# Reading an Antibody Interface on a DUF4352 Domain

## The surface under the binder

The binder covers a loop-rich face of the target, where exposed aromatic and greasy side chains sit beside a cluster of acidic ones. The target is a DUF4352 domain-containing protein from Amycolatopsis.

Target sequence: MARQSVDTQQVTLTGTDAGGTSPTAEGDIVDTGGTVFLLVSNTGASPATVTVQSQATYYGLDVEDLAVSVPAGATRAIGPLITEPFGFPASDANYKRAFVDYTGTVADLKRSVLSLT

The binder is an antibody Fv, with each chain numbered sequentially from its first residue.

Starting design: VH: EVQLLESGGGVVQPGGSLRLSCAASGFLLSTKGMNWVRQAPGRGLEWVSAIYRNGGSTYYADSVKGRFTISRDNSKNTLYLQMNSLRAEDTAVYYCAKEPSVSLFDPSDTDGGYWGQGTLVTVSS VL: DIVMTQSPLSLPVTPGEPASISCRSSQSLLYEYGIPGLDWYLQKPGQSPQLLIYLASYRASGVPDRFSGSGSGTDFTLKISRVEAEDVGVYYCMQRLQYPKTFGQGTRLEIK

In silico complex, binder last:
Amino acid sequence: MARQSVDTQQVTLTGTDAGGTSPTAEGDIVDTGGTVFLLVSNTGASPATVTVQSQATYYGLDVEDLAVSVPAGATRAIGPLITEPFGFPASDANYKRAFVDYTGTVADLKRSVLSLT
Amino acid sequence: EVQLLESGGGVVQPGGSLRLSCAASGFLLSTKGMNWVRQAPGRGLEWVSAIYRNGGSTYYADSVKGRFTISRDNSKNTLYLQMNSLRAEDTAVYYCAKEPSVSLFDPSDTDGGYWGQGTLVTVSS
Amino acid sequence: DIVMTQSPLSLPVTPGEPASISCRSSQSLLYEYGIPGLDWYLQKPGQSPQLLIYLASYRASGVPDRFSGSGSGTDFTLKISRVEAEDVGVYYCMQRLQYPKTFGQGTRLEIK
Repeated sequence: MARQSVDTQQVTLTGTDAGGTSPTAEGDIVDTGGTVFLLVSNTGASPATVTVQSQATYYGLDVEDLAVSVPAGATRAIGPLITEPFGFPASDANYKRAFVDYTGTVADLKRSVLSLT
Repeated sequence: EVQLLESGGGVVQPGGSLRLSCAASGFLLSTKGMNWVRQAPGRGLEWVSAIYRNGGSTYYADSVKGRFTISRDNSKNTLYLQMNSLRAEDTAVYYCAKEPSVSLFDPSDTDGGYWGQGTLVTVSS
Repeated sequence: DIVMTQSPLSLPVTPGEPASISCRSSQSLLYEYGIPGLDWYLQKPGQSPQLLIYLASYRASGVPDRFSGSGSGTDFTLKISRVEAEDVGVYYCMQRLQYPKTFGQGTRLEIK
């Protein structure tokens, strides 16, 4: 199975249904941008980790990924998913998009990708 | 917890081949720069090869270029070093090493990288 | 290839005393904006190497502040302000500016 491309939902004045869907173990491909964020809820009994992969380097060293714990019963808004450092470079088919990984019981997670513009 | 476990070392005759493996756990190997570094018995460290993260370029020391090939299998989260046309001077402990990562929030903070325990390759006539 | 030359190659030290290790490169190690691509590693007896200092002067996580690095261009120094018994091992500088990455010969620090 492959990573899933998740569409970005626009937040509107009439309200946006941000209930989301469950991710899979293969993770997501999401847009990046200064107004883009993840909304992740965890209805399970154990914490889950949401990881946004970094594609940046720092003077020849790697840069750590963004790892965020979503406690049991909690919801987290994660962002902004800024293109630098999270977006792939122009040489990649996933240019300006990011990879997001999930650990824990993914069936207990719901996520949405949202933007204010 | 991050772990790197090398395997595939052994005794081989000159001109022979071996494939070293480095099984990674606690991180996605495809997302990190990875290196092979070797140390001949009683000698210093010698960098051998590197592979960049995500579709990454490969690099080799001149002493191994054309004979060694670094690769990885993302589905098995495993790094490889294919060693062909082995010579006596290739005798060493071979370490698999994850490139150090700096913190996203503070580049003065790093994980320090991770090294496996090493696997011994002996090339003897 | 960039040649890395360490001195001394053997460094006997009395516990509690300072120690200093020199590393010289055959060419400048400066990245853009003047950042040096020079790391220091320690290999303790029977162990794999561990990073001490990266980019000449940054301590890796968990490294005691008695270790410090300095230098620029081609000349670099690792200092231990007060040597402890646990500091025994072989110290290597390594350049990361360009491939192939290259190490110095190593400096064996011993308690006398």

On the target, Y58, Y59 and L61 form the greasy part, D62, E64 and D65 the acidic part, and Q53 to A56 a neighboring polar loop. The heavy-chain mostly meets the acidic part and the polar loop, while the light-chain meets Y59, G60 and L61.

All structures and binding effects described here come from a prediction model, not from laboratory tests. Whether any of these designs really binds is unknown. Each round applies its edits to the baseline, the design currently predicted to bind best.

## CDR-H2 beside the polar loop

Round 1 makes the edit R53K in heavy-chain CDR-H2. Per the model, R53K appears to boost predicted binding, so K53 enters the baseline. R53 bonds to the backbone of target S54, A56 and V63, packs against Q55 and D62, and forms a salt bridge with D62. K53 keeps the salt bridge, the Q55 contact and the bonds to S54 and A56, but loses the rest. The contacts alone do not explain the gain.

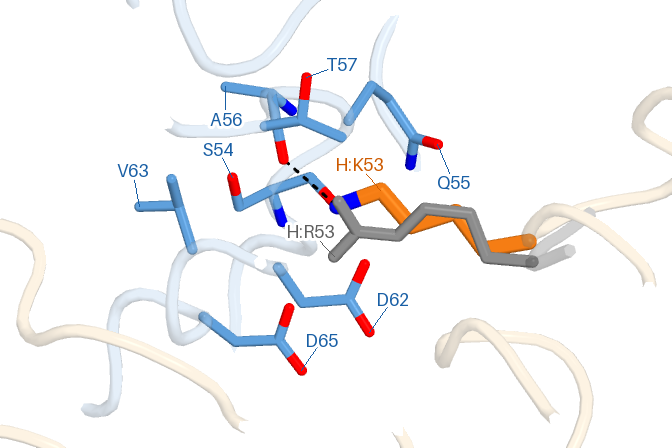
Heavy-chain R53K near target S54, Q55, A56 and D62, with the old side chain gray, the new one orange and the target's residues blue. In every panel, a dashed line is a polar contact in that particular model; the text follows the consensus of the predictions, so the two can differ.

## CDR-L3 at G60 and L61

Round 2 makes the edit R96K in light-chain CDR-L3. The binder with R96K is predicted to underperform the baseline, which keeps R96. That arginine hydrogen-bonds to the backbone of target G60 and packs on L61; K96 makes only slight contact there, and light-chain Y31 loses its bond to the Y59 backbone. Lysine has fewer hydrogen-bonding groups than arginine, which may be why it does not fill the role.

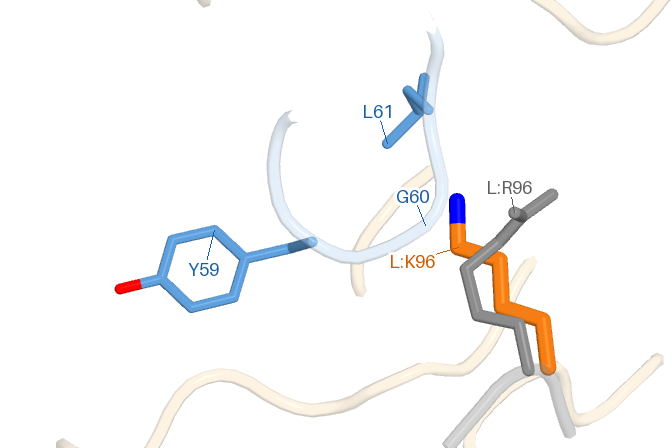
Light-chain R96K beside target Y59, G60 and L61.

## The CDR-H3 tip and CDR-L1

Round 3 joins heavy-chain S101I, in CDR-H3, with light-chain I35V, in CDR-L1. The S101I/I35V variant is predicted to lose much of its affinity for the target, and the baseline stands. S101 rests on target D62; I101 touches D62, V63 and E64, while V35 still packs on Y59. Elsewhere, heavy-chain K53 loses its bond to the A56 backbone and E99 its contact with D62. A greasy side chain beside two acids may be a poor match, but the pair leaves each edit's share open.

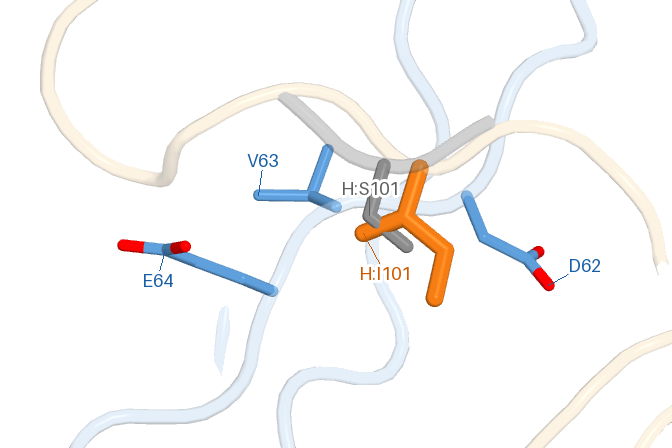
Heavy-chain S101I near target D62, V63 and E64.

Round 4 makes the edit Y31K in light-chain CDR-L1. The binder bearing Y31K is predicted to stick to the target far worse than the baseline, so Y31 stays. The tyrosine packs on target Y59 and hydrogen-bonds to its backbone. The model cannot place K31 reliably, so its new contacts are unknown. Losing an aromatic ring next to Y59 is a likely part of the cost.

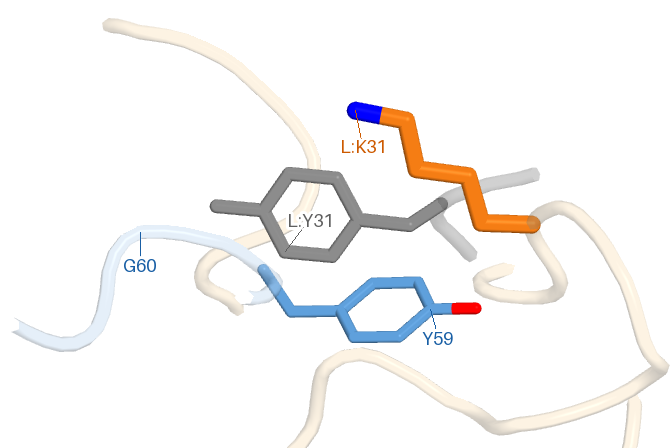
Light-chain Y31K near target Y59 and G60.

Round 5 joins K53R and P100L, both in the heavy-chain. It would seem that K53R/P100L leaves predicted affinity far lower, and the baseline keeps K53 and P100. K53 bonds to the backbone of target S54 and A56 and pairs with D62; P100 packs on L61 and shares a backbone-to-backbone hydrogen bond with D62. Neither replacement is placed with confidence, so the contacts give no reason, and the drop cannot be assigned to either edit.

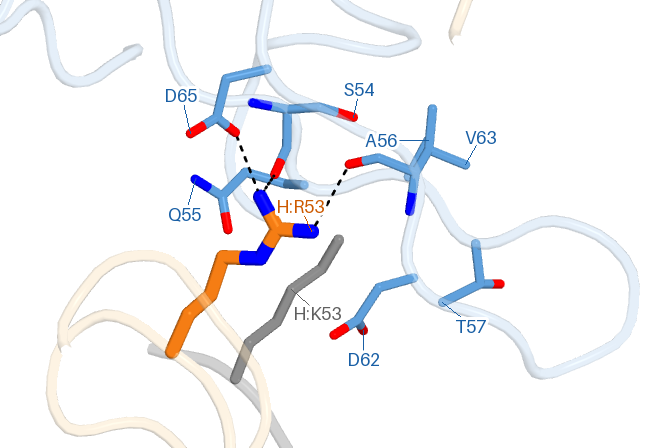
Heavy-chain K53R near target S54, Q55, A56 and D62.

Round 6 joins heavy-chain G33V, in CDR-H1, with heavy-chain P100F. For G33V/P100F, the model expects binding to fall, and the baseline is unchanged. The backbone of G33 hydrogen-bonds to target D62, but V33 has no lasting contact. F100 still packs on L61, yet its backbone bond to D62 is gone. K53 gains a salt bridge with D65 and S101 a hydrogen bond to D62, while K32 loses its own salt bridge with D65. Bulkier side chains may disturb the fit around D62, though the two edits are not separated.

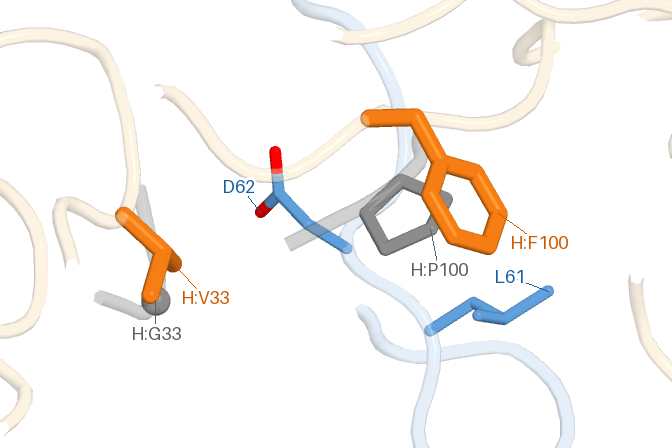
Heavy-chain P100F and G33V near target L61 and D62.

Round 7 joins heavy-chain V102M with light-chain Y31I. Per the model, V102M/Y31I appears to compromise predicted binding severely, and neither edit is kept. V102 packs on target Y58, L61 and V63, and its backbone bonds with those of D62 and E64. Y31 has the Y59 contacts already described. Neither new side chain has a dependable position, so the structure cannot show which edit does more harm.

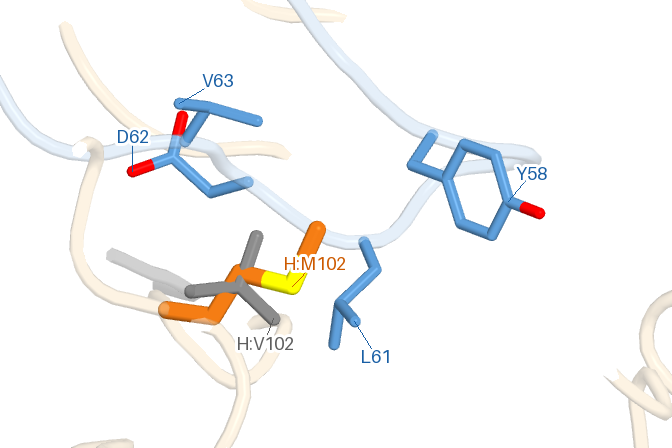
Heavy-chain V102M near target Y58, L61, D62 and V63.

Round 8 joins heavy-chain S101D with light-chain Y54F, a framework position. The binder with S101D/Y54F is predicted to underperform the baseline by a wide margin, so S101 and Y54 remain. D101 touches target E64 and brings a negative charge close to D62, whereas F54 packs on L61 just as Y54 does. Repulsion between like charges is a plausible reason, though Y54F has not been tested alone.

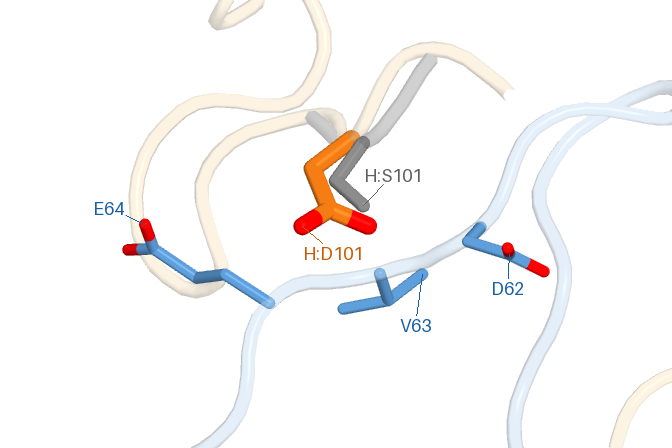
Heavy-chain S101D near target D62, V63 and E64.

Round 9 joins heavy-chain E99D and P100L. The E99D/P100L variant is predicted to lose a large share of its affinity for the target, and the baseline holds. E99 packs on target D62; the shorter D99 has no stable contact. L100 keeps both the L61 packing and the backbone bond to D62. K32 loses its salt bridge with D65, and light-chain L55 its contact with Y58. The shorter reach of D99 may contribute, but the contacts do not clear L100.

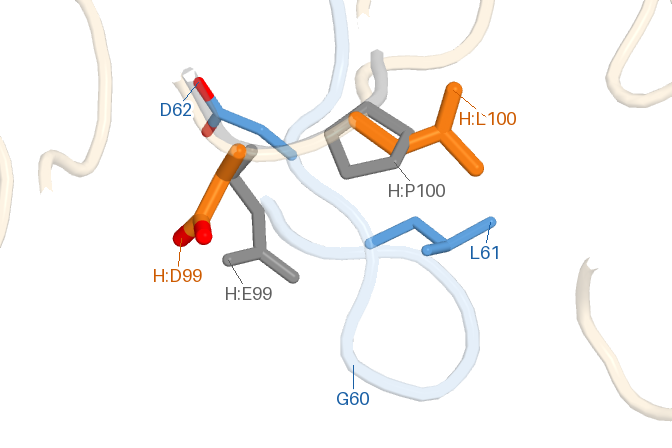
Heavy-chain P100L and E99D near target G60, L61 and D62.

Round 10 joins Y31T and Y33W in light-chain CDR-L1. The binder bearing Y31T/Y33W is predicted to stick to the target worse than the baseline, which keeps both tyrosines. T31 still packs on target Y59 but loses the bond to its backbone. Y33 makes little contact with Y59, while W33 packs on Y58. R96 picks up a bond to the Y59 backbone, yet K32 loses its salt bridge with D65. Threonine is smaller and has no ring, which may weaken the hold on Y59; the effect of W33 alone is unknown.

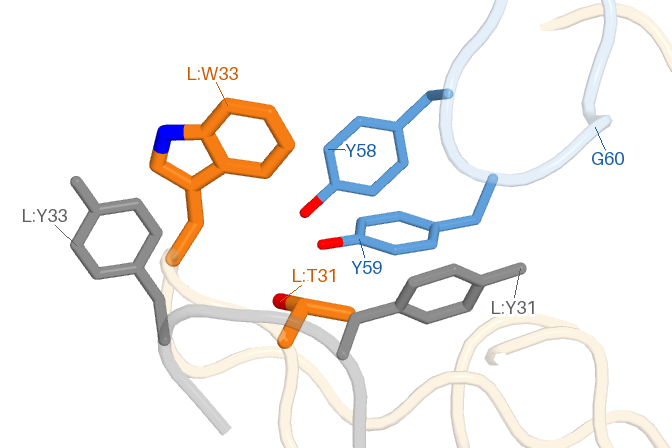
Light-chain Y31T and Y33W near target Y58, Y59 and G60.

## Charged contacts and the Y59 pocket

Round 11 joins heavy-chain K32R, in CDR-H1, with light-chain R96K. It would seem that K32R/R96K leaves predicted affinity lower, so K32 and R96 stay. R32 keeps the salt bridge with target D65 and adds packing on D62 and a bond to the V63 backbone. K96 again makes only faint contact near L61, and Y31 again loses its backbone bond. Since R96K alone is also predicted to weaken binding, it may account for the fall; K32R remains unresolved.

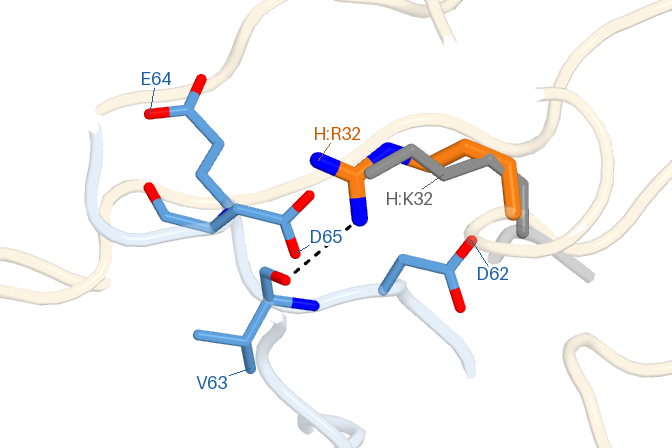
Heavy-chain K32R near target D62, V63, E64 and D65.

Round 12 makes the edit I35D in light-chain CDR-L1. For I35D, the model expects binding to fall sharply, and I35 is retained. The isoleucine packs on target Y59. D35 also packs there and adds hydrogen bonds to Y58 and Y59, but heavy-chain K32 loses its salt bridge with D65. A likely reason is that a charge suits this greasy contact poorly, even with new hydrogen bonds.

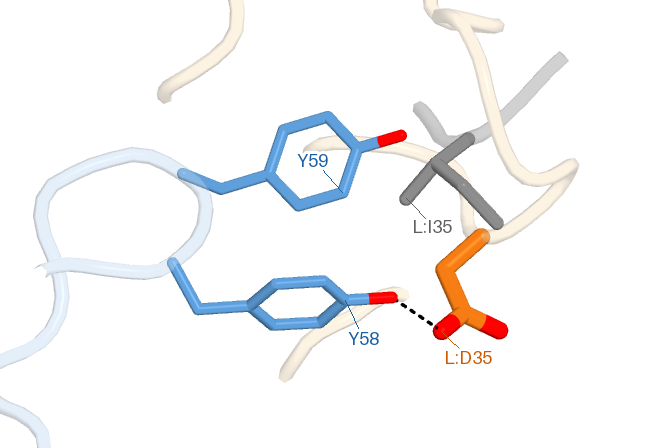
Light-chain I35D near target Y58 and Y59.

Round 13 makes the edit T31A in heavy-chain CDR-H1. Per the model, T31A appears to be neutral for predicted binding, and the baseline keeps T31. Both residues pack on target Q53, and with A31 in place N54 also touches F99. The threonine's hydroxyl probably matters little here.

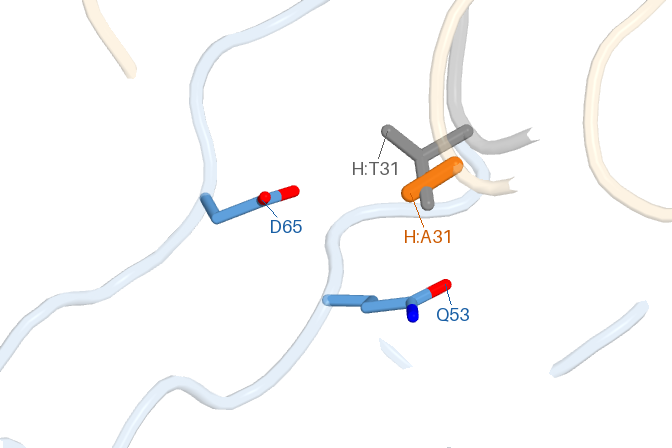
Heavy-chain T31A near target Q53 and D65.

## The light-chain shelf over L61

Round 14 joins light-chain Y54L and L55E. The binder with Y54L/L55E is predicted to underperform the baseline badly, so Y54 and L55 stay. Y54 packs on target L61, and L55 on Y58, Y59 and L61. Neither replacement is confidently placed. An acidic side chain is an unlikely substitute for leucine on this greasy patch, but the pair does not isolate it.

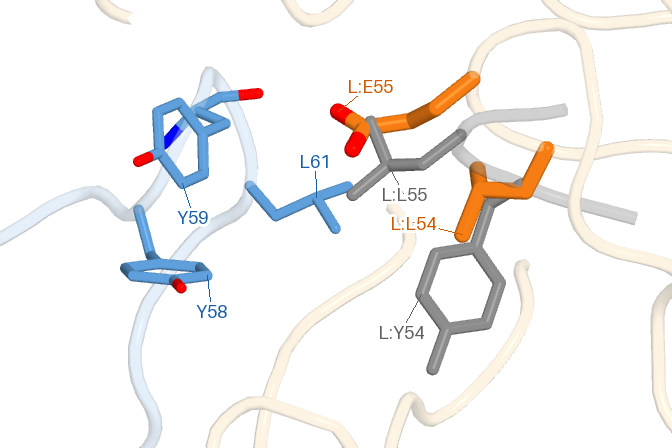
Light-chain L55E and Y54L near target Y58, Y59 and L61.

## CDR-H1 at D62 and CDR-L1 at Y59

Round 15 joins heavy-chain G33S with light-chain Y33D. The G33S/Y33D variant is predicted to gain affinity for the target, and both edits enter the baseline. S33 keeps the backbone bond to target D62 and adds another hydrogen bond to that residue. D33 replaces a slight contact with packing and a hydrogen bond on Y59. K53 loses its salt bridge with D62, while E99 now also packs on L61. The added polar contacts may explain the gain, but not how it divides between the edits.

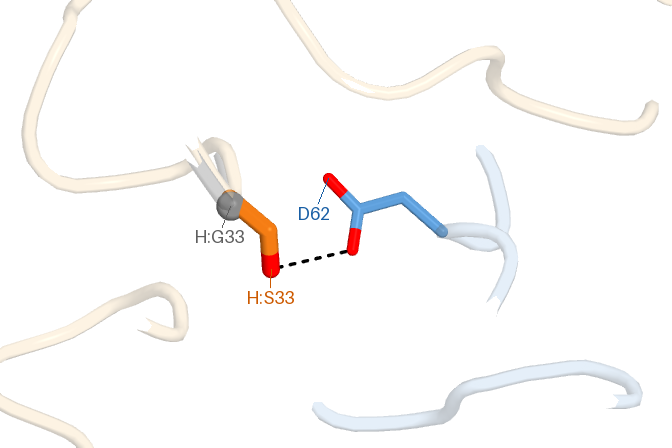
Heavy-chain G33S near target D62.

## The resulting design

The overall best design carries heavy-chain R53K and G33S with light-chain Y33D. It is predicted to bind far better than the starting design, and its modelled interface has moderate confidence.

Final design: VH: EVQLLESGGGVVQPGGSLRLSCAASGFLLSTKSMNWVRQAPGRGLEWVSAIYKNGGSTYYADSVKGRFTISRDNSKNTLYLQMNSLRAEDTAVYYCAKEPSVSLFDPSDTDGGYWGQGTLVTVSS VL: DIVMTQSPLSLPVTPGEPASISCRSSQSLLYEDGIPGLDWYLQKPGQSPQLLIYLASYRASGVPDRFSGSGSGTDFTLKISRVEAEDVGVYYCMQRLQYPKTFGQGTRLEIK

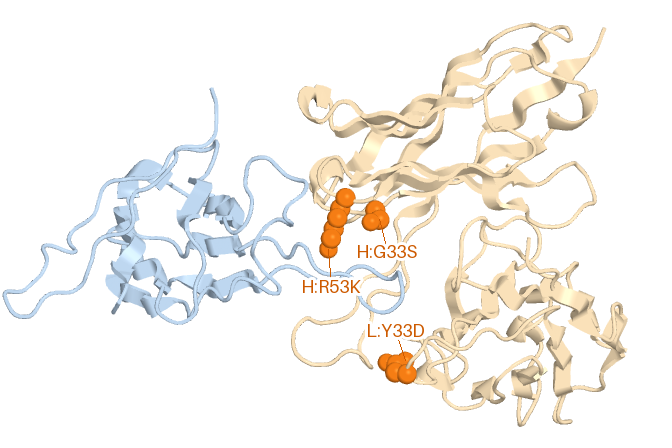
The whole final complex, with the target pale blue, the binder pale orange and the side chains that differ from the start shown as orange spheres.

## What this target wants from a binder

Around target D62, the predictions favor small, polar heavy-chain residues. Serine at 33 appears in a favored pair, while valine appears in a disfavored one. At 101, serine outlasts both isoleucine and aspartate, each tested with a partner, so a greasy or negative side chain there is a risk. P100 and V102 are best kept, since every combination that changes them is predicted to bind worse, though none isolates them. E99 also merits caution, for the same reason.

At heavy-chain 53, lysine is favored over arginine by a direct comparison. K32 offers a positive charge to D65, and whether arginine would serve as well is open. Position 31 tolerates alanine.

On the light-chain, the predictions favor tyrosine at 31, facing Y59: lysine alone fails, and isoleucine and threonine fail in pairs. Arginine at 96 is favored over lysine, and isoleucine at 35 over aspartate. Y54 and L55 are sensible to keep over L61, with less certainty about each. Aspartate at 33 looks promising beside Y59, yet aspartate at 35 does not, so a hydrogen bond to this tyrosine is no guarantee of predicted gain. Position matters as much as chemistry.